The target is the sulfur carrier protein ThiS from Pseudomonadota: MRNTAETAAGHIRVNGEERPVDGPLTVADLVAALDMTQRRIAVEINGRIVARSGFAHSVIVPGDRVEIVVAVGGG

The starting binder is a nanobody, numbered sequentially rather than by an antibody scheme: EVQLVESGGGLVQAGESLRLSCAASGSISGLISMGWYRQPPGKQREGVAAISVGGLTKYAESVKGRFAISKANAKNTVYLQMNSLRPEDTAVYYCKVRTLSRSYWGQGTQVTVSS

Here is the predicted structure of the unmutated complex.
């Protein structure tokens, strides 16, 4: 049985991995903390795409599910 | 590892101001936010204010409009300007740094506000 209230109150999921959240966080902050600022990436929050122009204004809150996908070349 | 050095605490009269500072030294990987917590006498530690690397702020309701958090990213330093201080703001104030993997805490600085 999962403790949904505990997860929603103090954690986010990033690419399936739970991470604690106890302060303010934007998509830009997360991407920079992961050292991905210069990478070609696609970001979704709860299934909705976040354009790079919106990274700095897209707030991540407890309970959010964030997917970050790195673009790779053909091959 | 990361070391946090707080300064600026002290004894003041109600209505006066104080400015706290916290410098983080050492190599910080994955920095997300910096902020302040406080522990009033006989109470649990509570959040006061925090600011993300990109500048997003969050404040406790009890301090909104009186306290202002700011940062100097090049110095890994966070500041808390505390205006219109009240006796109930009396507490040990702790600096906190949040990274992707863990939190770091300062040793605390005493703020005492007399009536």

Every structure and every effect on binding described here is computed, not measured.

Trial 1 swaps the binder's Gly30 to Leu and Ser33 to Met in CDR1, and Ile51 to Tyr in CDR2. The old residues only graze the target, at Ala33, Gly23 and Pro24. Predicted affinity falls far below that of the starting design, which remains the incumbent. No reliable pose emerges, but all three swaps add bulk, so crowding is a possible cause.

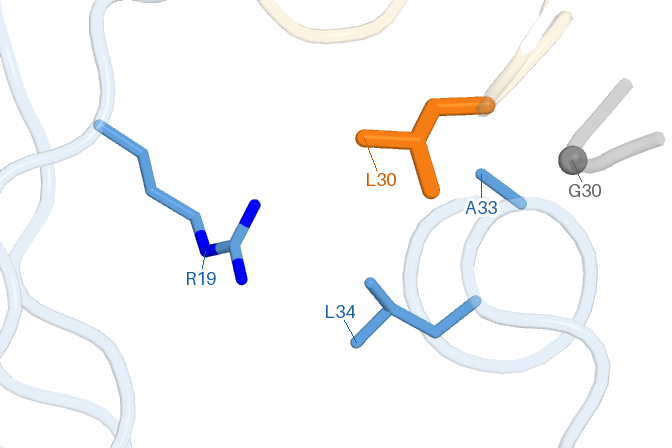
Gly30 to Leu, with the old residue gray, the new one orange, and target Arg19, Ala33 and Leu34 blue. In every panel, a dashed line is a polar contact in that particular model; only those that persist from model to model count as bonds in the text.

Trial 2 swaps Leu56 to Tyr in CDR2 and Lys96 to Asn in CDR3. Leu56 rests against target Pro24, Thr26 and Val59, while Lys96 forms a salt bridge with target Asp22. The prediction: a far worse binder, with no dependable placement. Neutral asparagine cannot keep the salt bridge, though the larger tyrosine could also be responsible.

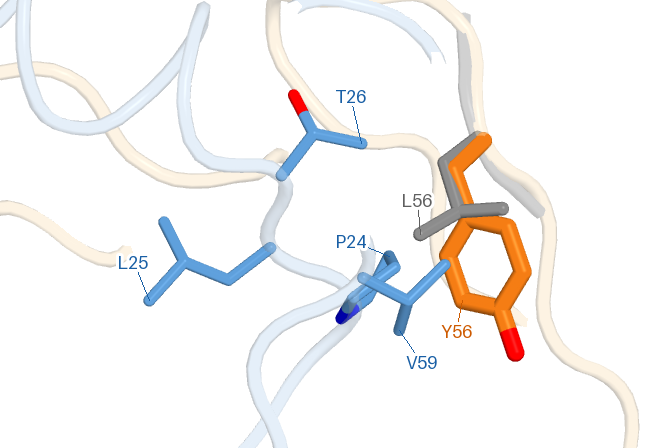
Leu56 to Tyr, laid onto the earlier pose beside target Pro24, Thr26 and Val59.

Trial 3 swaps Leu31 to Val, where CDR1 brushes target Ala33, and Leu56 to Met, over target Pro24, Thr26 and Val59. After these swaps, the binder is expected to hold on far more loosely than the incumbent does. Its pose is uncertain. Both swaps keep hydrophobic character, which suggests that shape matters at one or both sites.

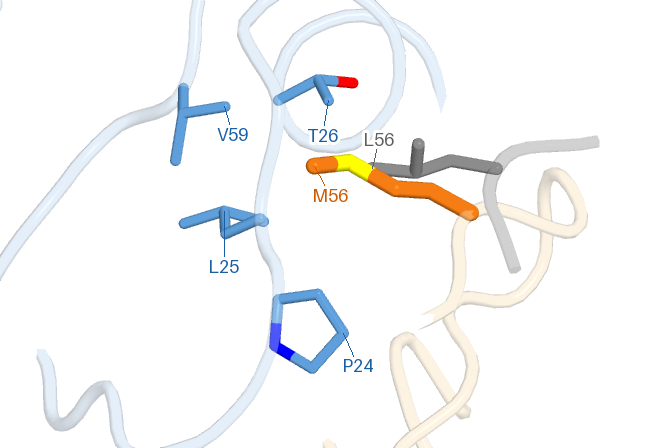
Leu56 to Met, with target Pro24, Leu25, Thr26 and Val59.

Trial 4 swaps Ser52 to Phe in CDR2 and Leu100 to Phe in CDR3. Ser52 touches target Pro24 and hydrogen-bonds to Asp29, and Leu100 lies against target Arg19, Ala33 and Leu34. Computed affinity drops sharply relative to the incumbent, and no clear pose remains. Phenylalanine cannot replace serine's hydrogen bond, and either ring may be too large.

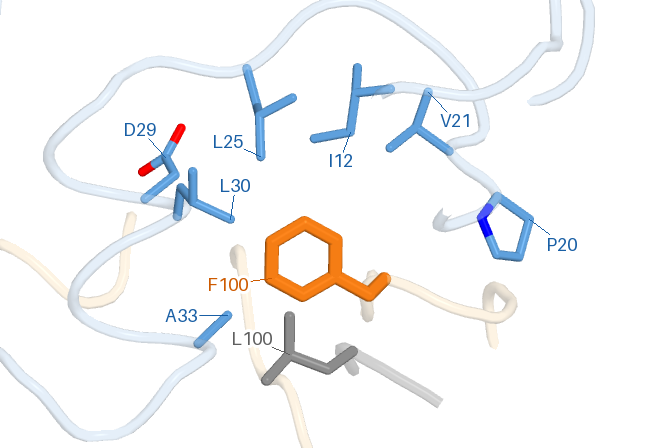
Leu100 to Phe, with target residues including Pro20, Leu30 and Ala33.

Trial 5 swaps Val53 to Gly and Leu56 to Val in CDR2. Val53 skims target Asp29, and Leu56 covers the target's Pro24 patch. The result is a much worse predicted binder, without a trustworthy pose. Valine may fall short of the patch, and glycine may loosen the loop.

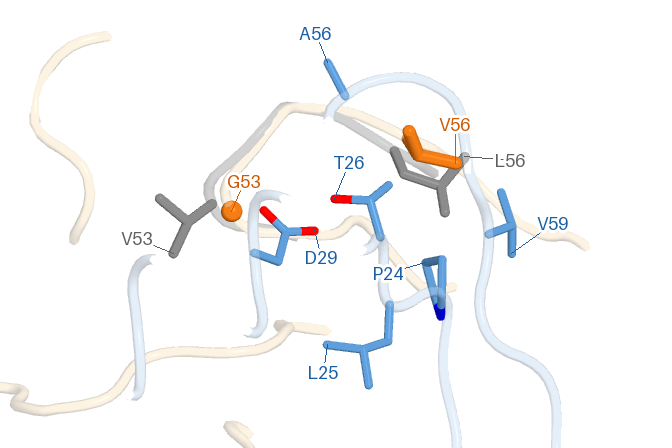
Leu56 to Val and Val53 to Gly, with target Pro24, Thr26, Asp29 and Val59.

Trial 6 swaps Ser52 to Met, Leu56 to Ala and Ser103 to His. Ser52 bonds to target Asp29 and shares target Pro24 with Leu56, while Ser103 in CDR3 hardly reaches target Asp22. The modelled binder grips far more loosely than the incumbent and cannot be placed reliably. Losing both the hydroxyl at 52 and most of the side chain at 56 is a plausible reason.

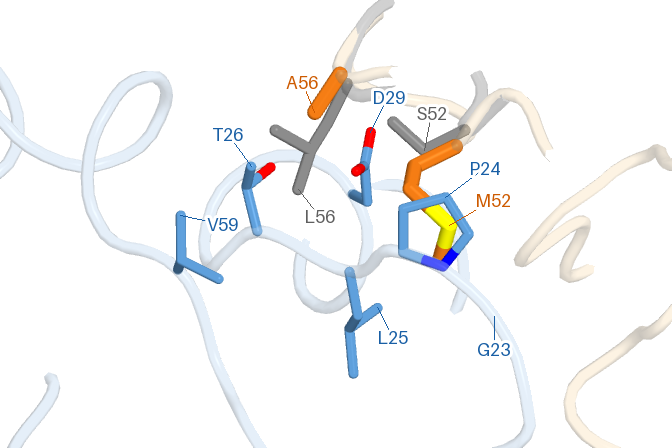
Leu56 to Ala and Ser52 to Met, laid onto the earlier pose near target Pro24, Thr26 and Asp29.

Trial 7 swaps Ser33 to Glu, at a faint contact with target Gly23 and Pro24, and Leu56 to Ile, on the target's Pro24 patch. Predicted affinity is far lower than the incumbent's, with the pose unresolved. Glutamate may be repelled by nearby target Asp22, or isoleucine's earlier branch may fit poorly.

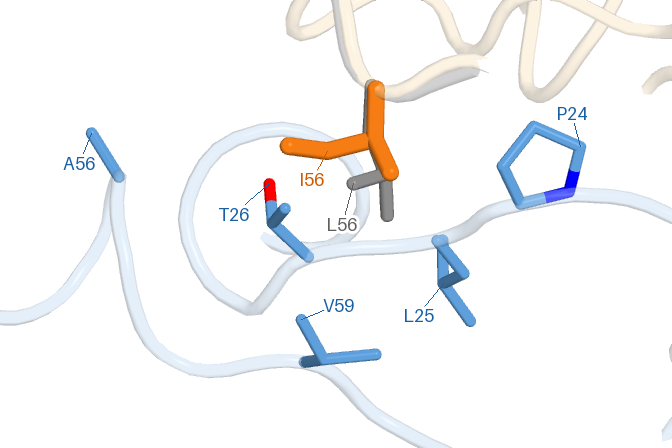
Leu56 to Ile, laid onto the earlier pose beside target Pro24, Thr26 and Val59.

Trial 8 swaps Ile32 to Leu in CDR1 and Gly54 to His in CDR2. Ile32 lightly touches target Pro24, Leu25 and Ala33, and Gly54 bonds to target Asp29 through its backbone. The prediction: a better binder, which becomes the incumbent. Leu32 now settles against target Leu25 and Ala33. His54 keeps the backbone bond, adds a side-chain hydrogen bond to Asp29, and leans on target Ala28 and Asp29. The binder's Val53 backbone also bonds to that aspartate. Closer hydrophobic fit and more partners for the carboxylate may both help, but their shares cannot be separated.

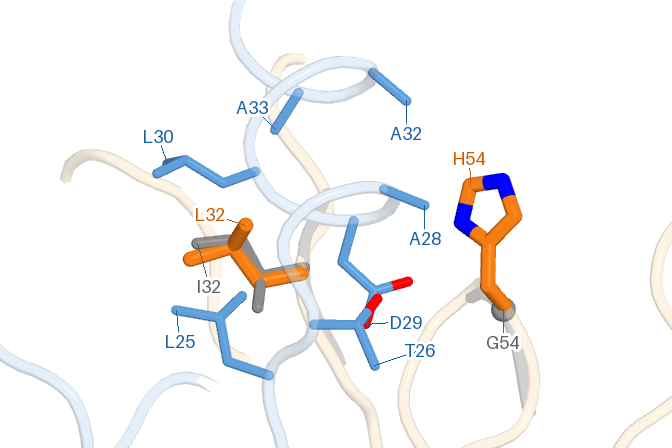
Ile32 to Leu and Gly54 to His, with target Leu25, Ala28, Asp29 and Ala33.

Trial 9 swaps Ser52 to Thr and Lys58 to Ala in CDR2. Both old residues touch target Pro24, and Ser52 also bonds to target Asp29. Afterward, the binder is predicted to hold on more tightly than the incumbent, and both swaps carry forward. Thr52 retains the hydrogen bond and presses against target Leu25 and Asp29, while Ala58 makes only light contact. The pose shifts, drawing binder Ser33 and Ala50 off target Pro24 and bringing Lys96 and framework Tyr37 snugly against target Asp22. Threonine's extra methyl, the removal of a long lysine, or both may allow this seating.

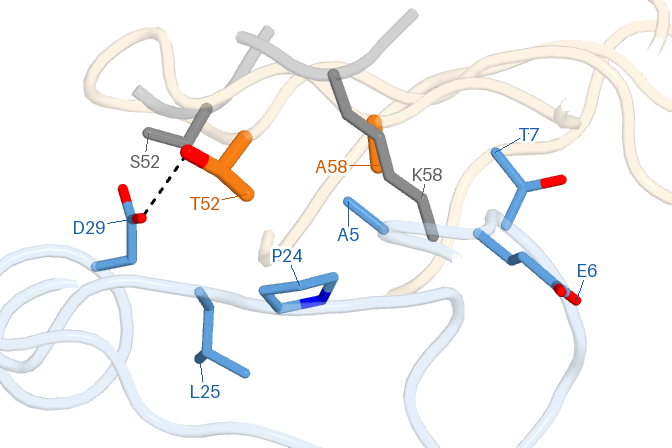
Ser52 to Thr and Lys58 to Ala, with target Glu6, Pro24, Leu25 and Asp29.

Trial 10 swaps Arg98 to Gln and Ser101 to Lys in CDR3. Arg98 lies on target Pro20 and forms a salt bridge with Asp22, whereas Ser101 has no lasting contact. Computed affinity roughly matches that of the incumbent, which stays. Gln98 keeps the Pro20 contact, Lys101 grazes target Arg19, and binder Ser33 gains a hydrogen bond to Asp22. This salt bridge seems dispensable, perhaps because the new bond compensates.

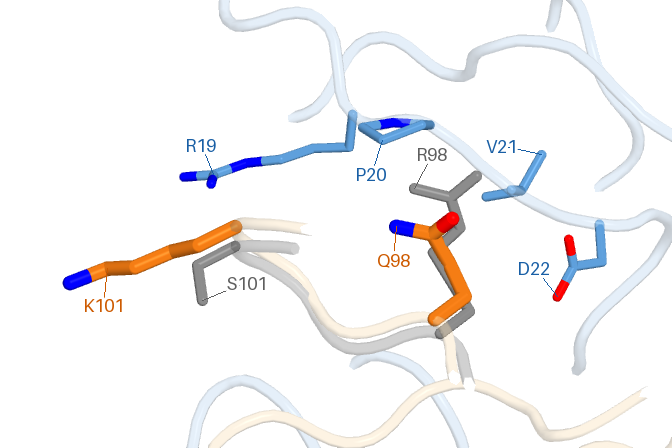
Arg98 to Gln and Ser101 to Lys, with target Arg19, Pro20 and Asp22.

Trial 11 swaps Leu56 to Val and Leu100 to Asp. Leu56 spans target Pro24, Leu25, Thr26 and Val59, and Leu100 meets target Arg19, Ala33 and Leu34. This gives a far worse predicted binder with no settled pose. Shortening one leucine and putting a charge against the other's largely nonpolar patch probably undermines packing.

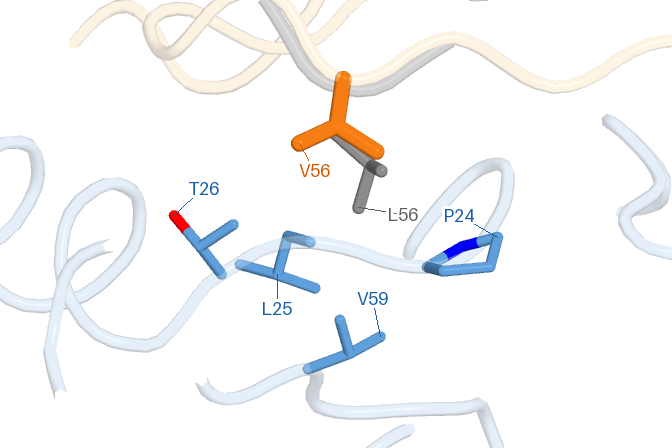
Leu56 to Val, laid onto the earlier pose beside target Pro24, Leu25, Thr26 and Val59.

Trial 12 swaps Thr52 to Ser, Arg98 to Tyr and Arg102 to Pro. Thr52 contacts target Leu25 and Asp29, Arg98 contacts target Pro20 and Asp22, and Arg102 has no steady partner. The variant is expected to hold on far more loosely than the incumbent. Tyr98 bonds to the target backbone at Pro20 and Val21, but the pose shifts, Ser52 returns to target Pro24, and binder Tyr37 loses its packing against Asp22. Proline may also distort CDR3. New hydrogen bonds alone do not guarantee a gain.

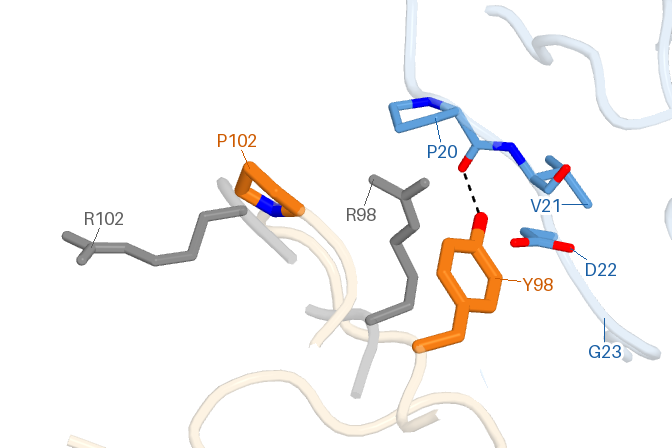
Arg98 to Tyr and Arg102 to Pro, with target Pro20, Val21 and Asp22.

Trial 13 swaps Ser33 to Lys and Val53 to Tyr. Ser33 just reaches target Asp22, and the Val53 backbone bonds to target Asp29. Predicted affinity decreases steeply relative to the incumbent. Lys33 bonds to the target backbone from Val21 through Pro24, and Tyr53 reaches target Ala32. However, the binder moves, and its Tyr37 and Lys96 lose close packing with Asp22, which may outweigh the additions.

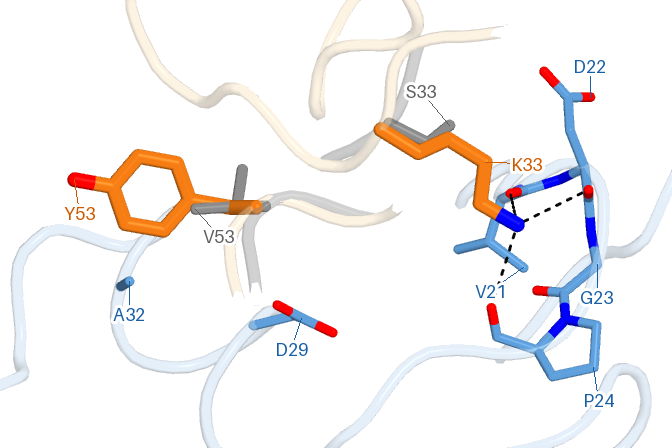
Ser33 to Lys and Val53 to Tyr, with target Asp22, Pro24, Asp29 and Ala32.

Trial 14 swaps Thr52 to Ser and His54 to Gly, reverting two residues whose side chains bond to target Asp29. The prediction: a worse binder. Ser52 still bonds to Asp29, but Gly54 offers only its backbone, and a shifted pose weakens the contacts of binder Tyr37 and Lys96 with target Asp22. The fit at one aspartate appears to influence the fit at the other.

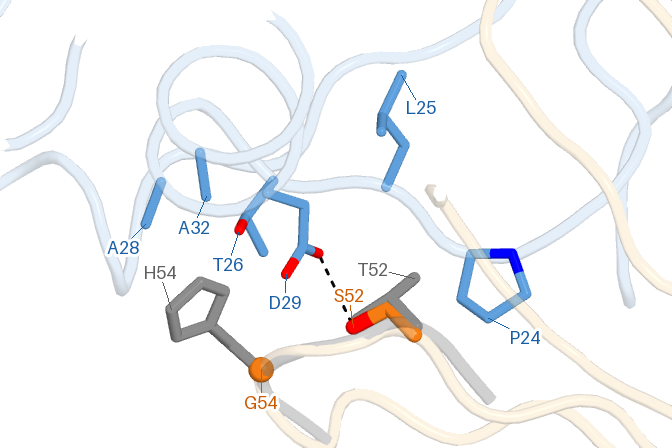
Thr52 to Ser and His54 to Gly, with target Pro24, Leu25, Ala28 and Asp29.

Trial 15 swaps Thr52 to Ser and His54 to Val, both at target Asp29, and Ser103 to Asp, at a position without steady contact. After these swaps, the modelled hold is far looser than the incumbent's. Val54 touches target Thr26 and Asp29 but has no side-chain hydrogen bond to give. Asp103 sits near target Asp22, so repulsion between like charges probably adds to the loss.

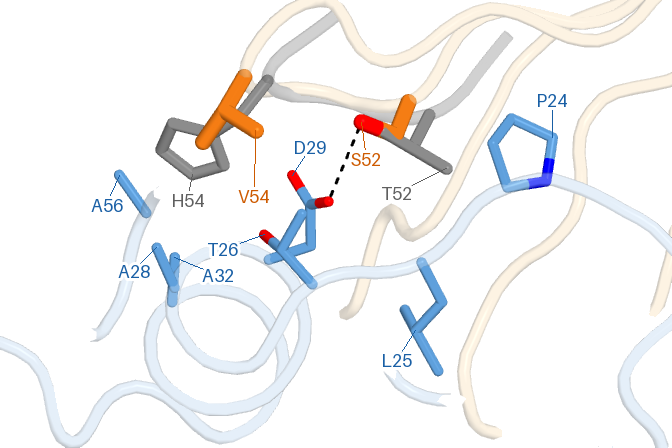
His54 to Val and Thr52 to Ser, with target Pro24, Thr26 and Asp29.

Trial 16 swaps Gly30 to Asn, Leu32 to Tyr and Leu100 to Phe. All three old residues border target Ala33, the glycine only faintly. Computed affinity falls far below the incumbent's. Asn30 meets Ala33, Tyr32 extends to target Val21 and the Pro20 backbone, and Phe100 trades target Leu34 for Leu30. These contacts do not explain the loss, though two neighboring rings may be hard to accommodate.

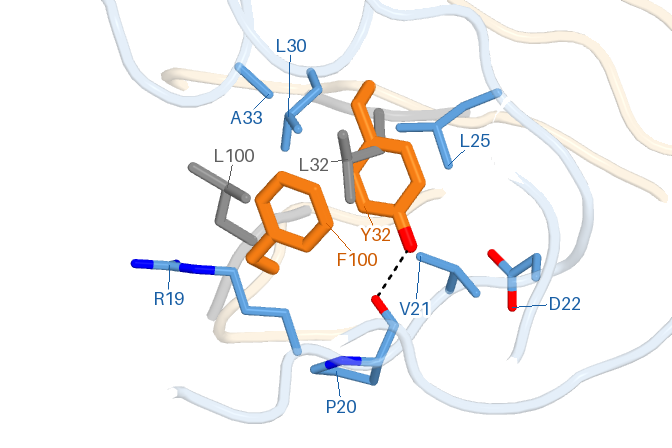
Leu100 to Phe and Leu32 to Tyr, with target Pro20, Val21, Leu30 and Ala33.

Trial 17 swaps Ala50 to Met, Arg98 to Gln and Ser101 to Lys. Ala50 in CDR2 scarcely reaches target Thr7 and Asp22, Arg98 engages target Pro20 and Asp22, and Ser101 has no regular partner. The result is a better predicted binder and the new incumbent. Met50 nestles against target Thr7, Asp22 and Gly23. Binder Ala58 closes onto target Glu6 and Pro24, although Leu56 leaves target Val59. Because the other two swaps were neutral together in trial 10, the gain points to methionine, whose flexible chain probably fills space that alanine leaves empty.

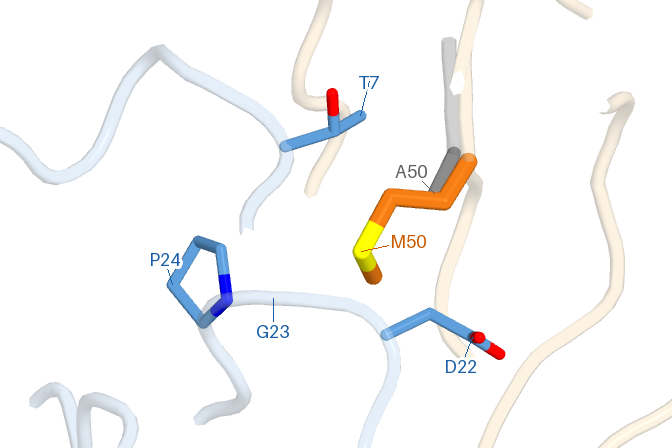
Ala50 to Met, with target Thr7, Asp22, Gly23 and Pro24.

Trial 18 swaps Leu32 to Lys and Ser33 to Lys. Leu32 now rests on target Leu30 and Ala33, and Ser33 bonds to target Asp22. The variant is predicted to hold on far more loosely than the incumbent, with no credible pose. A charge likely suits the nonpolar patch poorly, and lysine may be too long for serine's place.

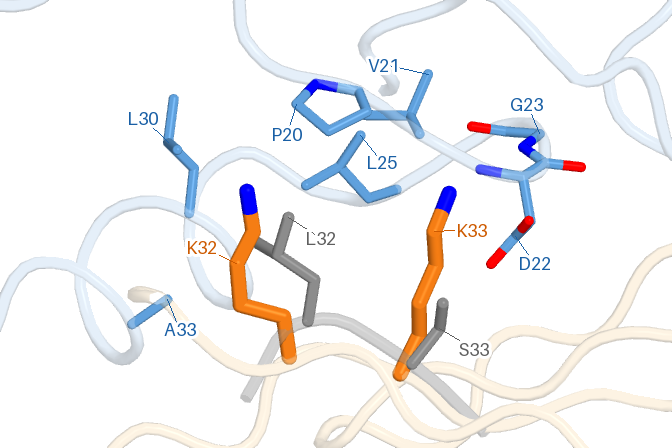
Leu32 to Lys and Ser33 to Lys, laid onto the earlier pose near target Asp22, Leu30 and Ala33.

Trial 19 swaps Leu32 to Asn and Tyr59 to Leu. Leu32 contacts target Leu30 and Ala33, while Tyr59 in CDR2 bonds backbone to backbone with target Ala5 and Thr7. Predicted affinity is greatly decreased relative to the incumbent. The pose shifts, and neither new residue keeps a stable contact. Asparagine probably forfeits hydrophobic packing, and the tyrosine ring may have helped position its own backbone.

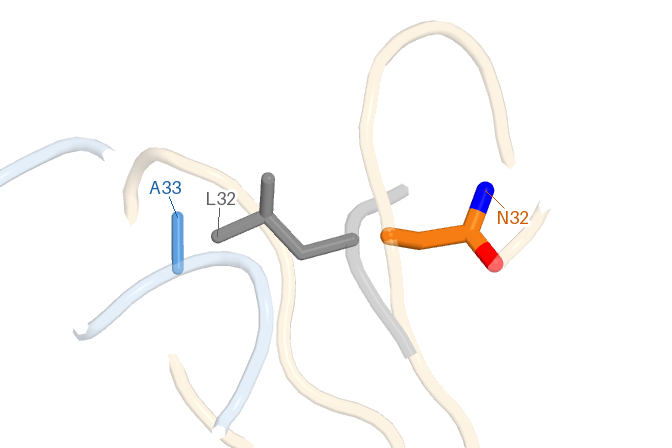
Leu32 to Asn near target Ala33, with the old binder laid onto the new pose.

The best design is the incumbent from trial 17, predicted to bind far better than the start. It carries Ile32 to Leu, Ala50 to Met, Ser52 to Thr, Gly54 to His, Lys58 to Ala, Arg98 to Gln and Ser101 to Lys.

Its sequence is: EVQLVESGGGLVQAGESLRLSCAASGSISGLLSMGWYRQPPGKQREGVAMITVHGLTAYAESVKGRFAISKANAKNTVYLQMNSLRPEDTAVYYCKVQTLKRSYWGQGTQVTVSS

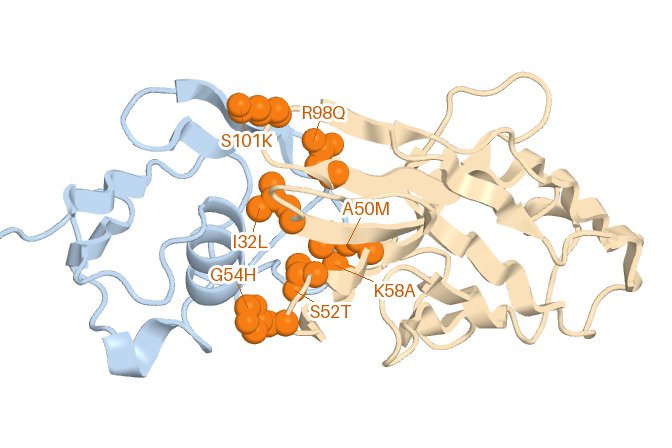
The whole final complex, with the target pale blue, the binder pale orange and the changed side chains as orange spheres.

Against ThiS, the predictions favor a binder that surrounds two target aspartates with polar partners and fits aliphatic side chains beside them. Target Asp22 takes hydroxyls from binder Ser33 and Tyr37 and a positive charge from Lys96, with a long, flexible Met50 alongside, the most clearly isolated gain. Target Asp29 takes hydrogen bonds and close packing from binder Thr52 and His54. Binder leucines at 32 and 100 cover the target helix around Ala33, and Leu56 covers target Pro24 through Thr26. A small Ala58 and the Tyr59 backbone meet the target's N-terminal loop, while binder position 98 accepts arginine or glutamine against target Pro20.

The predictions disfavor aromatic or polar replacements at binder positions 32 and 100, long side chains at 33 and 52, every tested substitute for Leu56, and acidic residues near target Asp22. Those swaps all came in combinations, so each warning is an inference rather than an isolated effect.